Matching a nanobody to an acidic and nonpolar site on a YdhG-like protein

A binder at this site must meet two kinds of chemistry at once. The target, a YdhG-like domain-containing protein from Thermosyntropha, presents a cluster of carboxylates beside leucine and proline side chains. Carboxylates are costly to take out of water unless they gain charged or hydrogen-bonding partners, whereas nonpolar groups reward a close fit. The structures and outcomes described here come from a computational model, and although plausible, none has been checked by experiment.

The target sequence is: MDLSRLLAQKHLYSEERLVEECHTLISRLYPGLAVRWAKIYGKRWAFIKGNQEGLSLHAEKYQLSPHIGIILDNPEAISPEDKKELLAALKECFNHGTG

The starting nanobody is: EVQLQASGGGLVQAGGSLRLSCAASGRTDSIYAMAWFRQAPGKEREFVTAIKWLSGRTSYTDSVKGRFTISRDNAKNTVYLEMNSLKPEDTAVYYCATANASNSGLLSRSEYYDYWGQGTQVTVSS

Computed backbone of the complex, before any changes:
């Protein structure tokens, strides 16, 4: 399932399942990108999924929804343009407040 | 393995229009970009246009800008090329291609595409 299709069907997935599907798709589209996921409890981020190798001085954290964050451990492995497009799609996927 | 089926070519008079289609089948779960290239007799294959699958962001070679439009149908894993104001210089075999993962290179470089269609002939008479 590609990410465009996942965006169209996001209402059918639990938040946990959505993280799983997005993680798989990112690993296929950006195979060199090291990605972790976290639940957000106020200011605290609790790790829930991803590659555990990556302590990096250059890690970037992005809040996708009130409850879900993504961590890019090697942000240099994705172009700035692709990163912007990926993050926009992920934010839409997890925090789509229509209405 | 991705299989690409291009169609919609034909013979048209200068100033006319054609619409090409390219349907992807097989392992389409990781399409990063799709593109059209073309090859005229005696010339090297050249880039025409590409679309990034996630964002829909497009790029065009200068000679077709304003005349050609690439679009996609995500549900059908299909890309389209609307060609307007066709010129004899547009005569070529048109090939569609897919890239399944991002590259640090330009979408205009043919070596960044993993799978290629058989092509469809476009002939523009004067």
């Amino acid at each position: 399932m590609d990410l465009s299709r996942l965006l169209a069907q996001k209402h059918l997935y639990s938040e946990e399942r959505l993280v799983e599907e997005c993680h798989t798709l990112i690993s296929r589209l950006y195979p060199g990108l090291a990605v972790r996921w976290a639940k957000i409890y106020g200011k605290r981020w609790a790790f829930i999924k991803g590659n555990q190798e990556g302590l990096s001085l250059h890690a970037e954290k992005y809040q996708l929804s009130p409850h879900i964050g993504i961590i890019l451990d090697n942000p240099e492995a994705i172009s700035p343009e692709d990163k912007k497009e990926l993050l926009a799609a992920l934010k839409e996927c997890f925090n789509h407040g229509t209405g | 393995e991705v299989q690409l089926q291009a169609s919609g070519g034909g013979l048209v008079q200068a100033g006319g229009s054609l619409r090409l289609s390219c349907a992807a089948s097989g392992r389409t779960d990781s399409i990063y970009a799709m593109a059209w290239f073309r090859q005229a007799p005696g010339k090297e294959r050249e880039f025409v246009t590409a679309i990034k699958w996630l964002s829909g962001r497009t790029s065009y070679t200068d000679s077709v800008k304003g005349r050609f439009t690439i679009s996609r149908d995500n549900a059908k894993n299909t890309v389209y090329l609307e060609m307007n104001s066709l010129k004899p210089e547009d005569t070529a075999v048109y090939y569609c291609a897919t890239a399944n993962a991002s590259n640090s290179g330009l979408l205009s470089r043919s070596e960044y595409y993993d799978y290629w269609g058989q092509g469809t002939q476009v002939t523009v008479s004067s």

Numbering is sequential along each chain, without an antibody scheme. At the start, the binder's CDR2 loop faces the target's acidic E81, D82 and E85, CDR1 reaches R28 and D82, and CDR3 lies along L29, Y30 and P31. Each round applies a pair of binder edits to the parent sequence, meaning the best design so far.

The first round makes K52H+A101E, and the variant is predicted to bind much worse. In the parent, CDR2's K52 forms salt bridges with the target's E81, D82 and E85, and CDR3's A101 rests against P31. Histidine is shorter than lysine and mostly neutral, while glutamate brings charge to a nonpolar contact. Either could explain why the model no longer places the binder reliably.

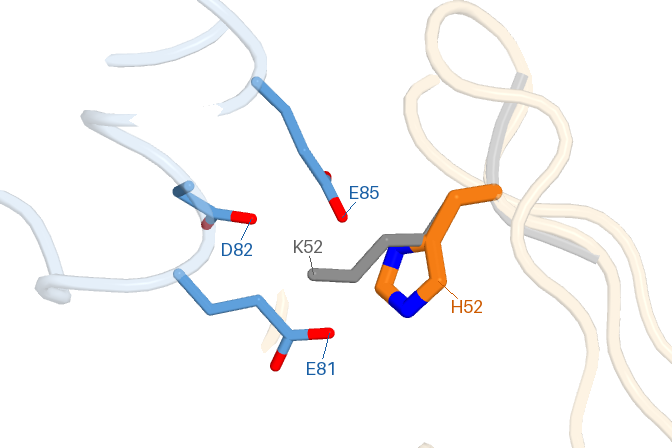
K52H overlaid on the parent's pose near target E81, D82 and E85, with the old side chain gray, the new one orange and target residues blue. In every panel, a dashed line is a polar contact in that particular model; the text counts only contacts that most of the models share.

With D29S+S55N, predicted binding is much worse. CDR1's D29 lies against the target's M1 and pairs with R28, a salt bridge that serine cannot make. CDR2's S55 hydrogen-bonds to E85, and the larger asparagine may not fit the same geometry. The variant's position is too uncertain to show new contacts.

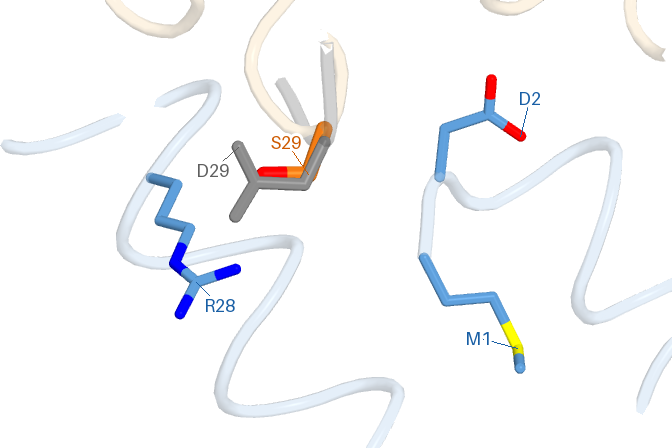
D29S overlaid on the parent's pose near target M1, D2 and R28.

The next variant, W53T+S55W, is also predicted to bind much worse. Both edits lie in CDR2, where W53 hydrogen-bonds to the target's D2 and S55 to E85. No dependable arrangement emerges, but replacing a small hydroxyl with a bulky indole beside the helix plausibly crowds the interface.

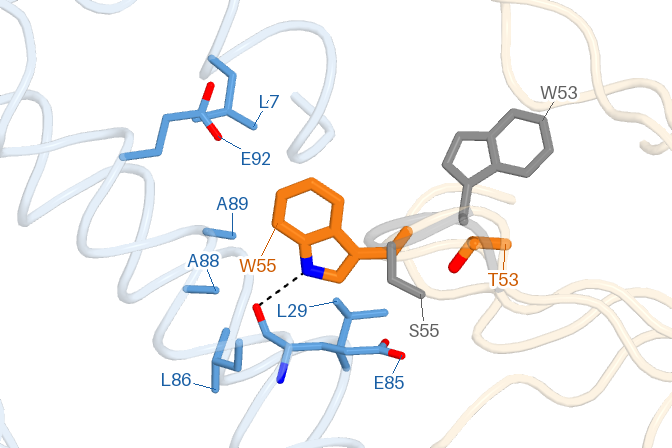
W53T+S55W, with target residues including L29, E85, L86 and A89.

L54I+R57H gives a design expected to bind much worse. In CDR2, L54 nestles against the target's L3 and A89, and R57 forms a salt bridge with E81. Isoleucine branches closer to the backbone, and histidine lacks arginine's reach and steady charge. Without a trustworthy model of the complex, these possible costs cannot be separated.

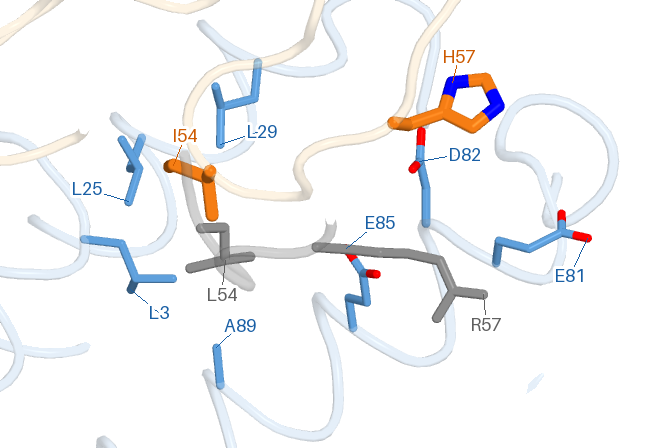
L54I+R57H, with target residues including L3, E81, E85 and A89.

For D29I+Y32W in CDR1, the prediction is worse binding, though the drop is less severe. Isoleucine gives up D29's charge pairing with the target's R28. Y32 both touches and hydrogen-bonds to D82, and tryptophan keeps an aromatic ring but loses the hydroxyl. The placement is again uncertain, leaving the milder loss unexplained.

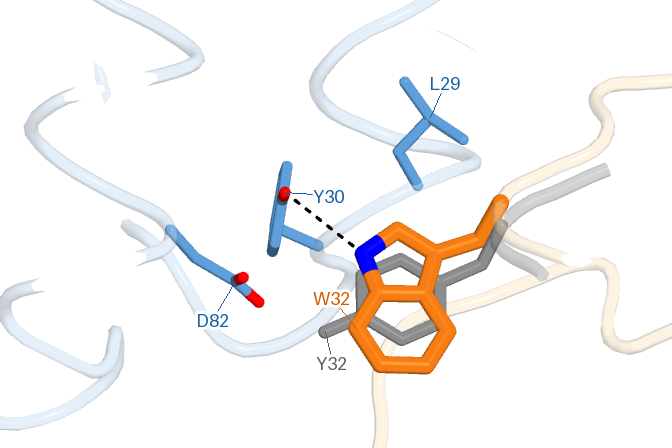
Y32W beside target L29, Y30 and D82.

Y32I+L54M is predicted to bind much worse. Isoleucine cannot supply Y32's side-chain hydrogen bond to the target's D82. Methionine keeps position 54 nonpolar, but its flexible, unbranched chain may fit less snugly against L3 and A89. The model settles on no clear binding mode.

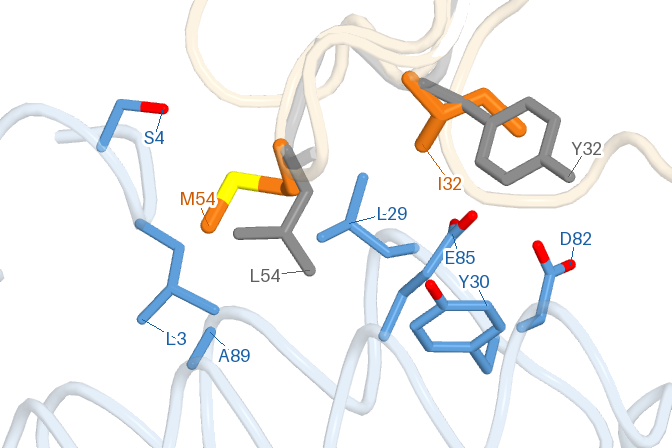
Y32I+L54M overlaid on the parent's pose near target residues including L3, Y30, D82 and A89.

A101F+S104G in CDR3 is predicted to bind better and becomes the parent sequence. Where alanine touches only the target's P31, phenylalanine lies against both L29 and P31, probably burying more nonpolar surface. Position 104 goes from no lasting contact to a glancing one with S79. The ring offers the clearer explanation, although glycine may also help the loop adjust.

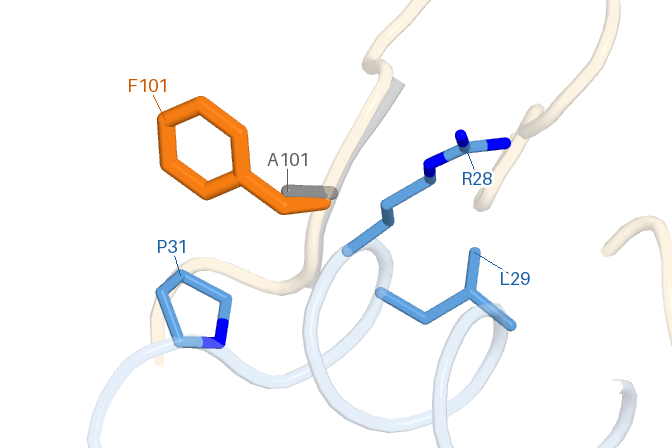
A101F beside target R28, L29 and P31.

On this new parent, W53L+F101V is expected to bind much worse. W53 now only grazes the target's S4, so it has little direct contact to lose, whereas valine removes the ring covering L29 and P31. The variant has no reliable placement. Since the start manages with alanine at 101, valine's branched shape may matter as well as its size.

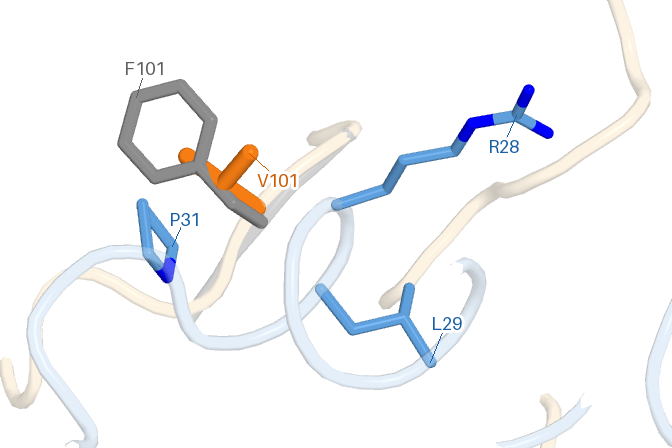
F101V beside target R28, L29 and P31.

Much worse binding is also predicted for L54G+S102T, which the model cannot position with confidence. Glycine removes the side chain that meets the target's L3 and A89. CDR3's S102 makes a backbone-to-backbone hydrogen bond with L29, sits against Y30 and hydrogen-bonds to D82. Threonine retains the hydroxyl, but its extra methyl could disturb this close arrangement.

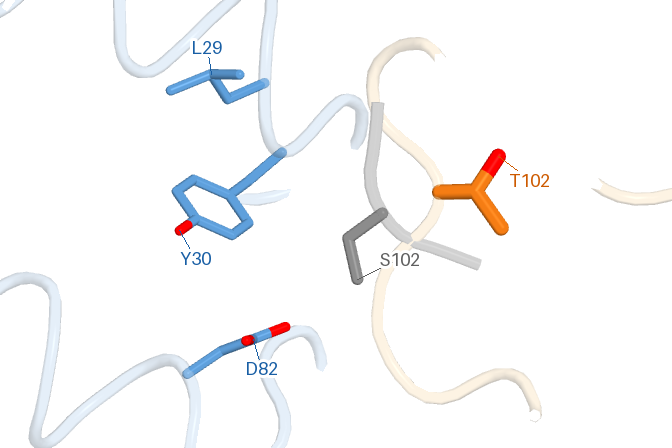
S102T overlaid on the parent's pose near target L29, Y30 and D82.

The variant W53L+N103R is predicted to bind better, and both edits are carried forward. Leucine loses tryptophan's faint contact with the target's S4, and CDR3 position 103 makes no persistent contact before or after, so the contacts do not explain the gain. The result does show that W53L can be tolerated, which points to F101V as the likelier liability in their earlier pairing.

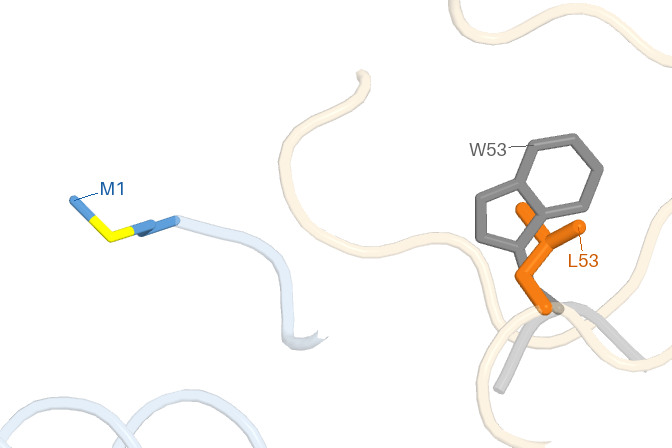
W53L near target M1.

Y32R+S102D yields much worse predicted binding, with no well-defined complex. In the parent, Y32 and S102 both lie against the target's Y30 and hydrogen-bond to D82. Aspartate at 102 would probably repel that carboxylate. Arginine could in principle pair with it, but may not reproduce the tyrosine ring's fit.

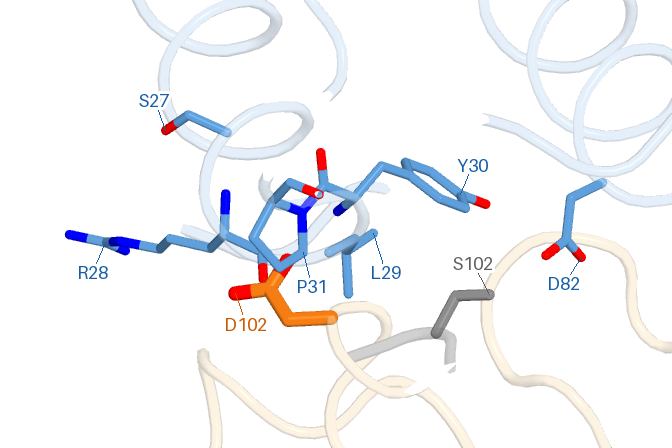
S102D overlaid on the parent's pose near target residues including L29, Y30 and D82.

With A99M+S110E, the design is predicted to bind better and becomes the parent sequence. Neither CDR3 position holds a sustained contact with the target, before or after editing. An effect on the loop's own shape is possible, but the interface offers no explanation, and neither edit can be credited alone.

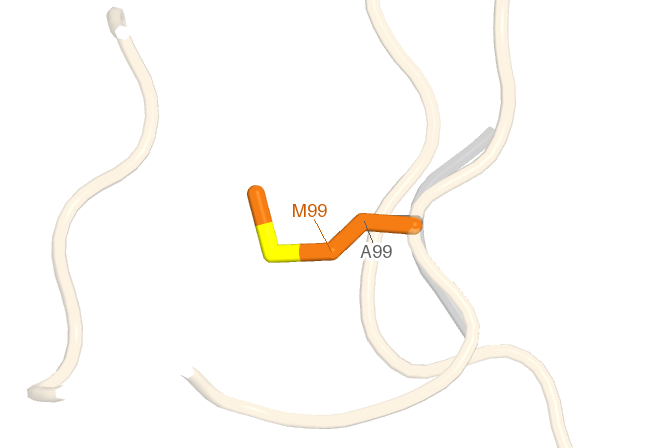
A99M, with no target residue close enough to be drawn.

The model predicts much worse binding for D29Y+F101V and finds no secure orientation for it. D29 now makes backbone hydrogen bonds with the target's M1 and D2 alongside its salt bridge to R28. Tyrosine removes the charge and adds bulk, while valine again takes the ring away from L29 and P31, so both contact regions probably suffer.

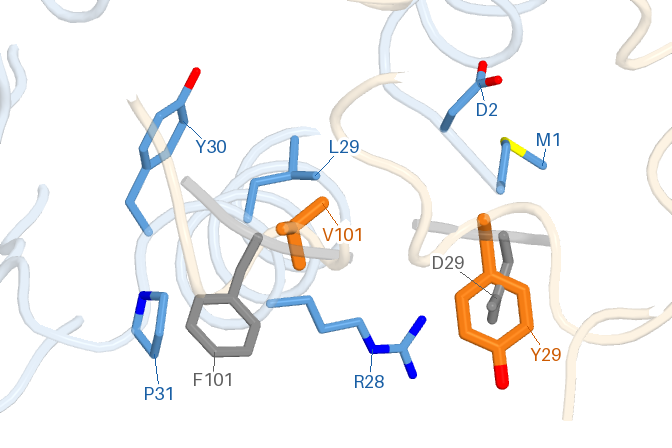
D29Y+F101V overlaid on the parent's pose near target residues including M1, R28, L29 and P31.

R57K+N100G is expected to bind much worse. R57 now lies along the target's E81 and E85 and forms salt bridges with both, while CDR3's N100 only brushes R28 and L29. Lysine keeps the charge but may bridge the glutamates less well than a broad guanidinium group, and glycine could loosen the loop beside F101. The uncertain placement leaves both explanations open.

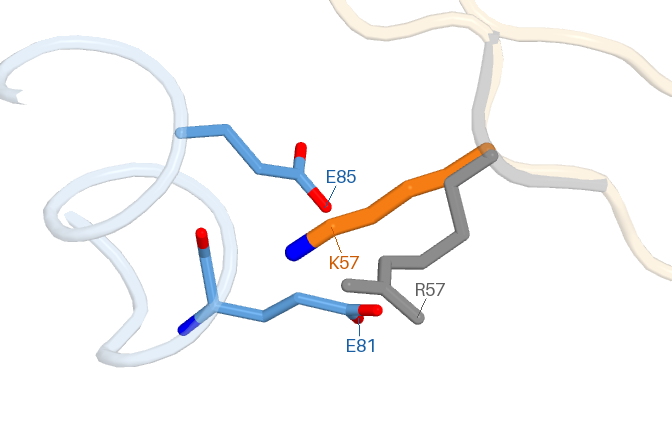
R57K overlaid on the parent's pose near target E81 and E85.

For F101L+S102N, predicted binding is much worse. Leucine is nonpolar but lacks the flat face that phenylalanine presents to the target's L29 and P31. Asparagine can donate hydrogen bonds, yet may be too large for serine's place by Y30 and D82. No new contacts can be assigned with confidence.

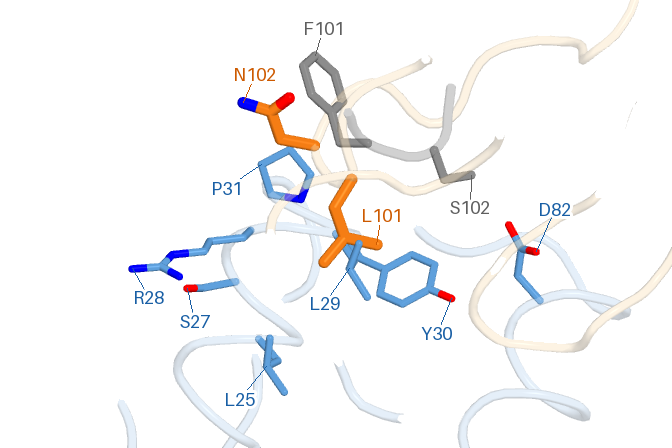
F101L+S102N overlaid on the parent's pose near target residues including L29, Y30, P31 and D82.

Y32T+G105D is predicted to bind much worse, again without a dependable placement. Threonine keeps a hydroxyl but probably cannot match tyrosine's reach to the target's Y30 and D82. CDR3's G105 skims S79 and D82, so aspartate there would bring negative charge toward the acidic cluster.

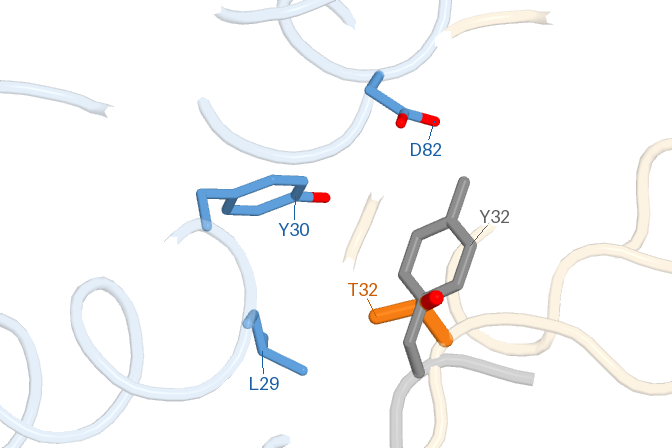
Y32T beside target L29, Y30 and D82.

The best design overall carries W53L+A99M+A101F+N103R+S104G+S110E. It is predicted to bind much better than the start, and its interface is modelled with confidence.

Its sequence is: EVQLQASGGGLVQAGGSLRLSCAASGRTDSIYAMAWFRQAPGKEREFVTAIKLLSGRTSYTDSVKGRFTISRDNAKNTVYLEMNSLKPEDTAVYYCATMNFSRGGLLSREEYYDYWGQGTQVTVSS

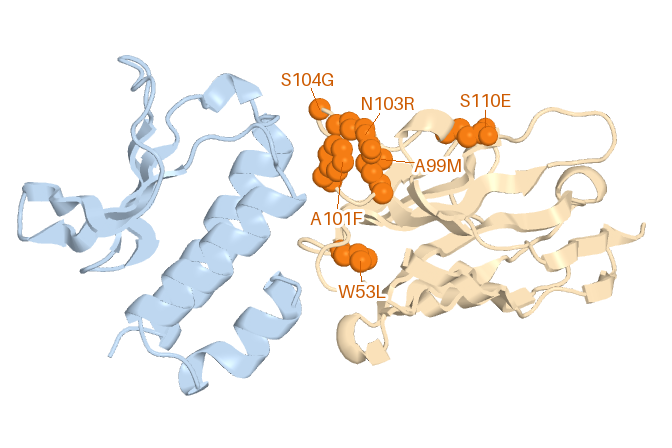
The whole final complex, with the target pale blue, the binder pale orange and side chains that differ from the start as orange spheres.

The predictions favor a binder that meets the target's E81, D82 and E85 with the long cationic side chains of K52 and R57, supported by the hydroxyl-bearing Y32, S55 and S102. They favor an acid at binder position 29 opposite the target's R28, leucine at 54 against L3, L86 and A89, and an aromatic ring at 101 over L29 and P31. Hydrogen bonds complete the modelled interface, from the binder's S102 backbone to L29, its L53 backbone and framework N74 to S4, and framework N77 to R5.

The predictions disfavor added negative charge near D82, extra bulk at binder positions 55 and 102, and valine at 101. Even conservative replacements at the main contacts appear in variants expected to bind worse, although paired edits leave individual blame uncertain. The favored designs keep the charge pairs intact, widen the nonpolar contact at 101 and otherwise vary positions that touch the target little or not at all.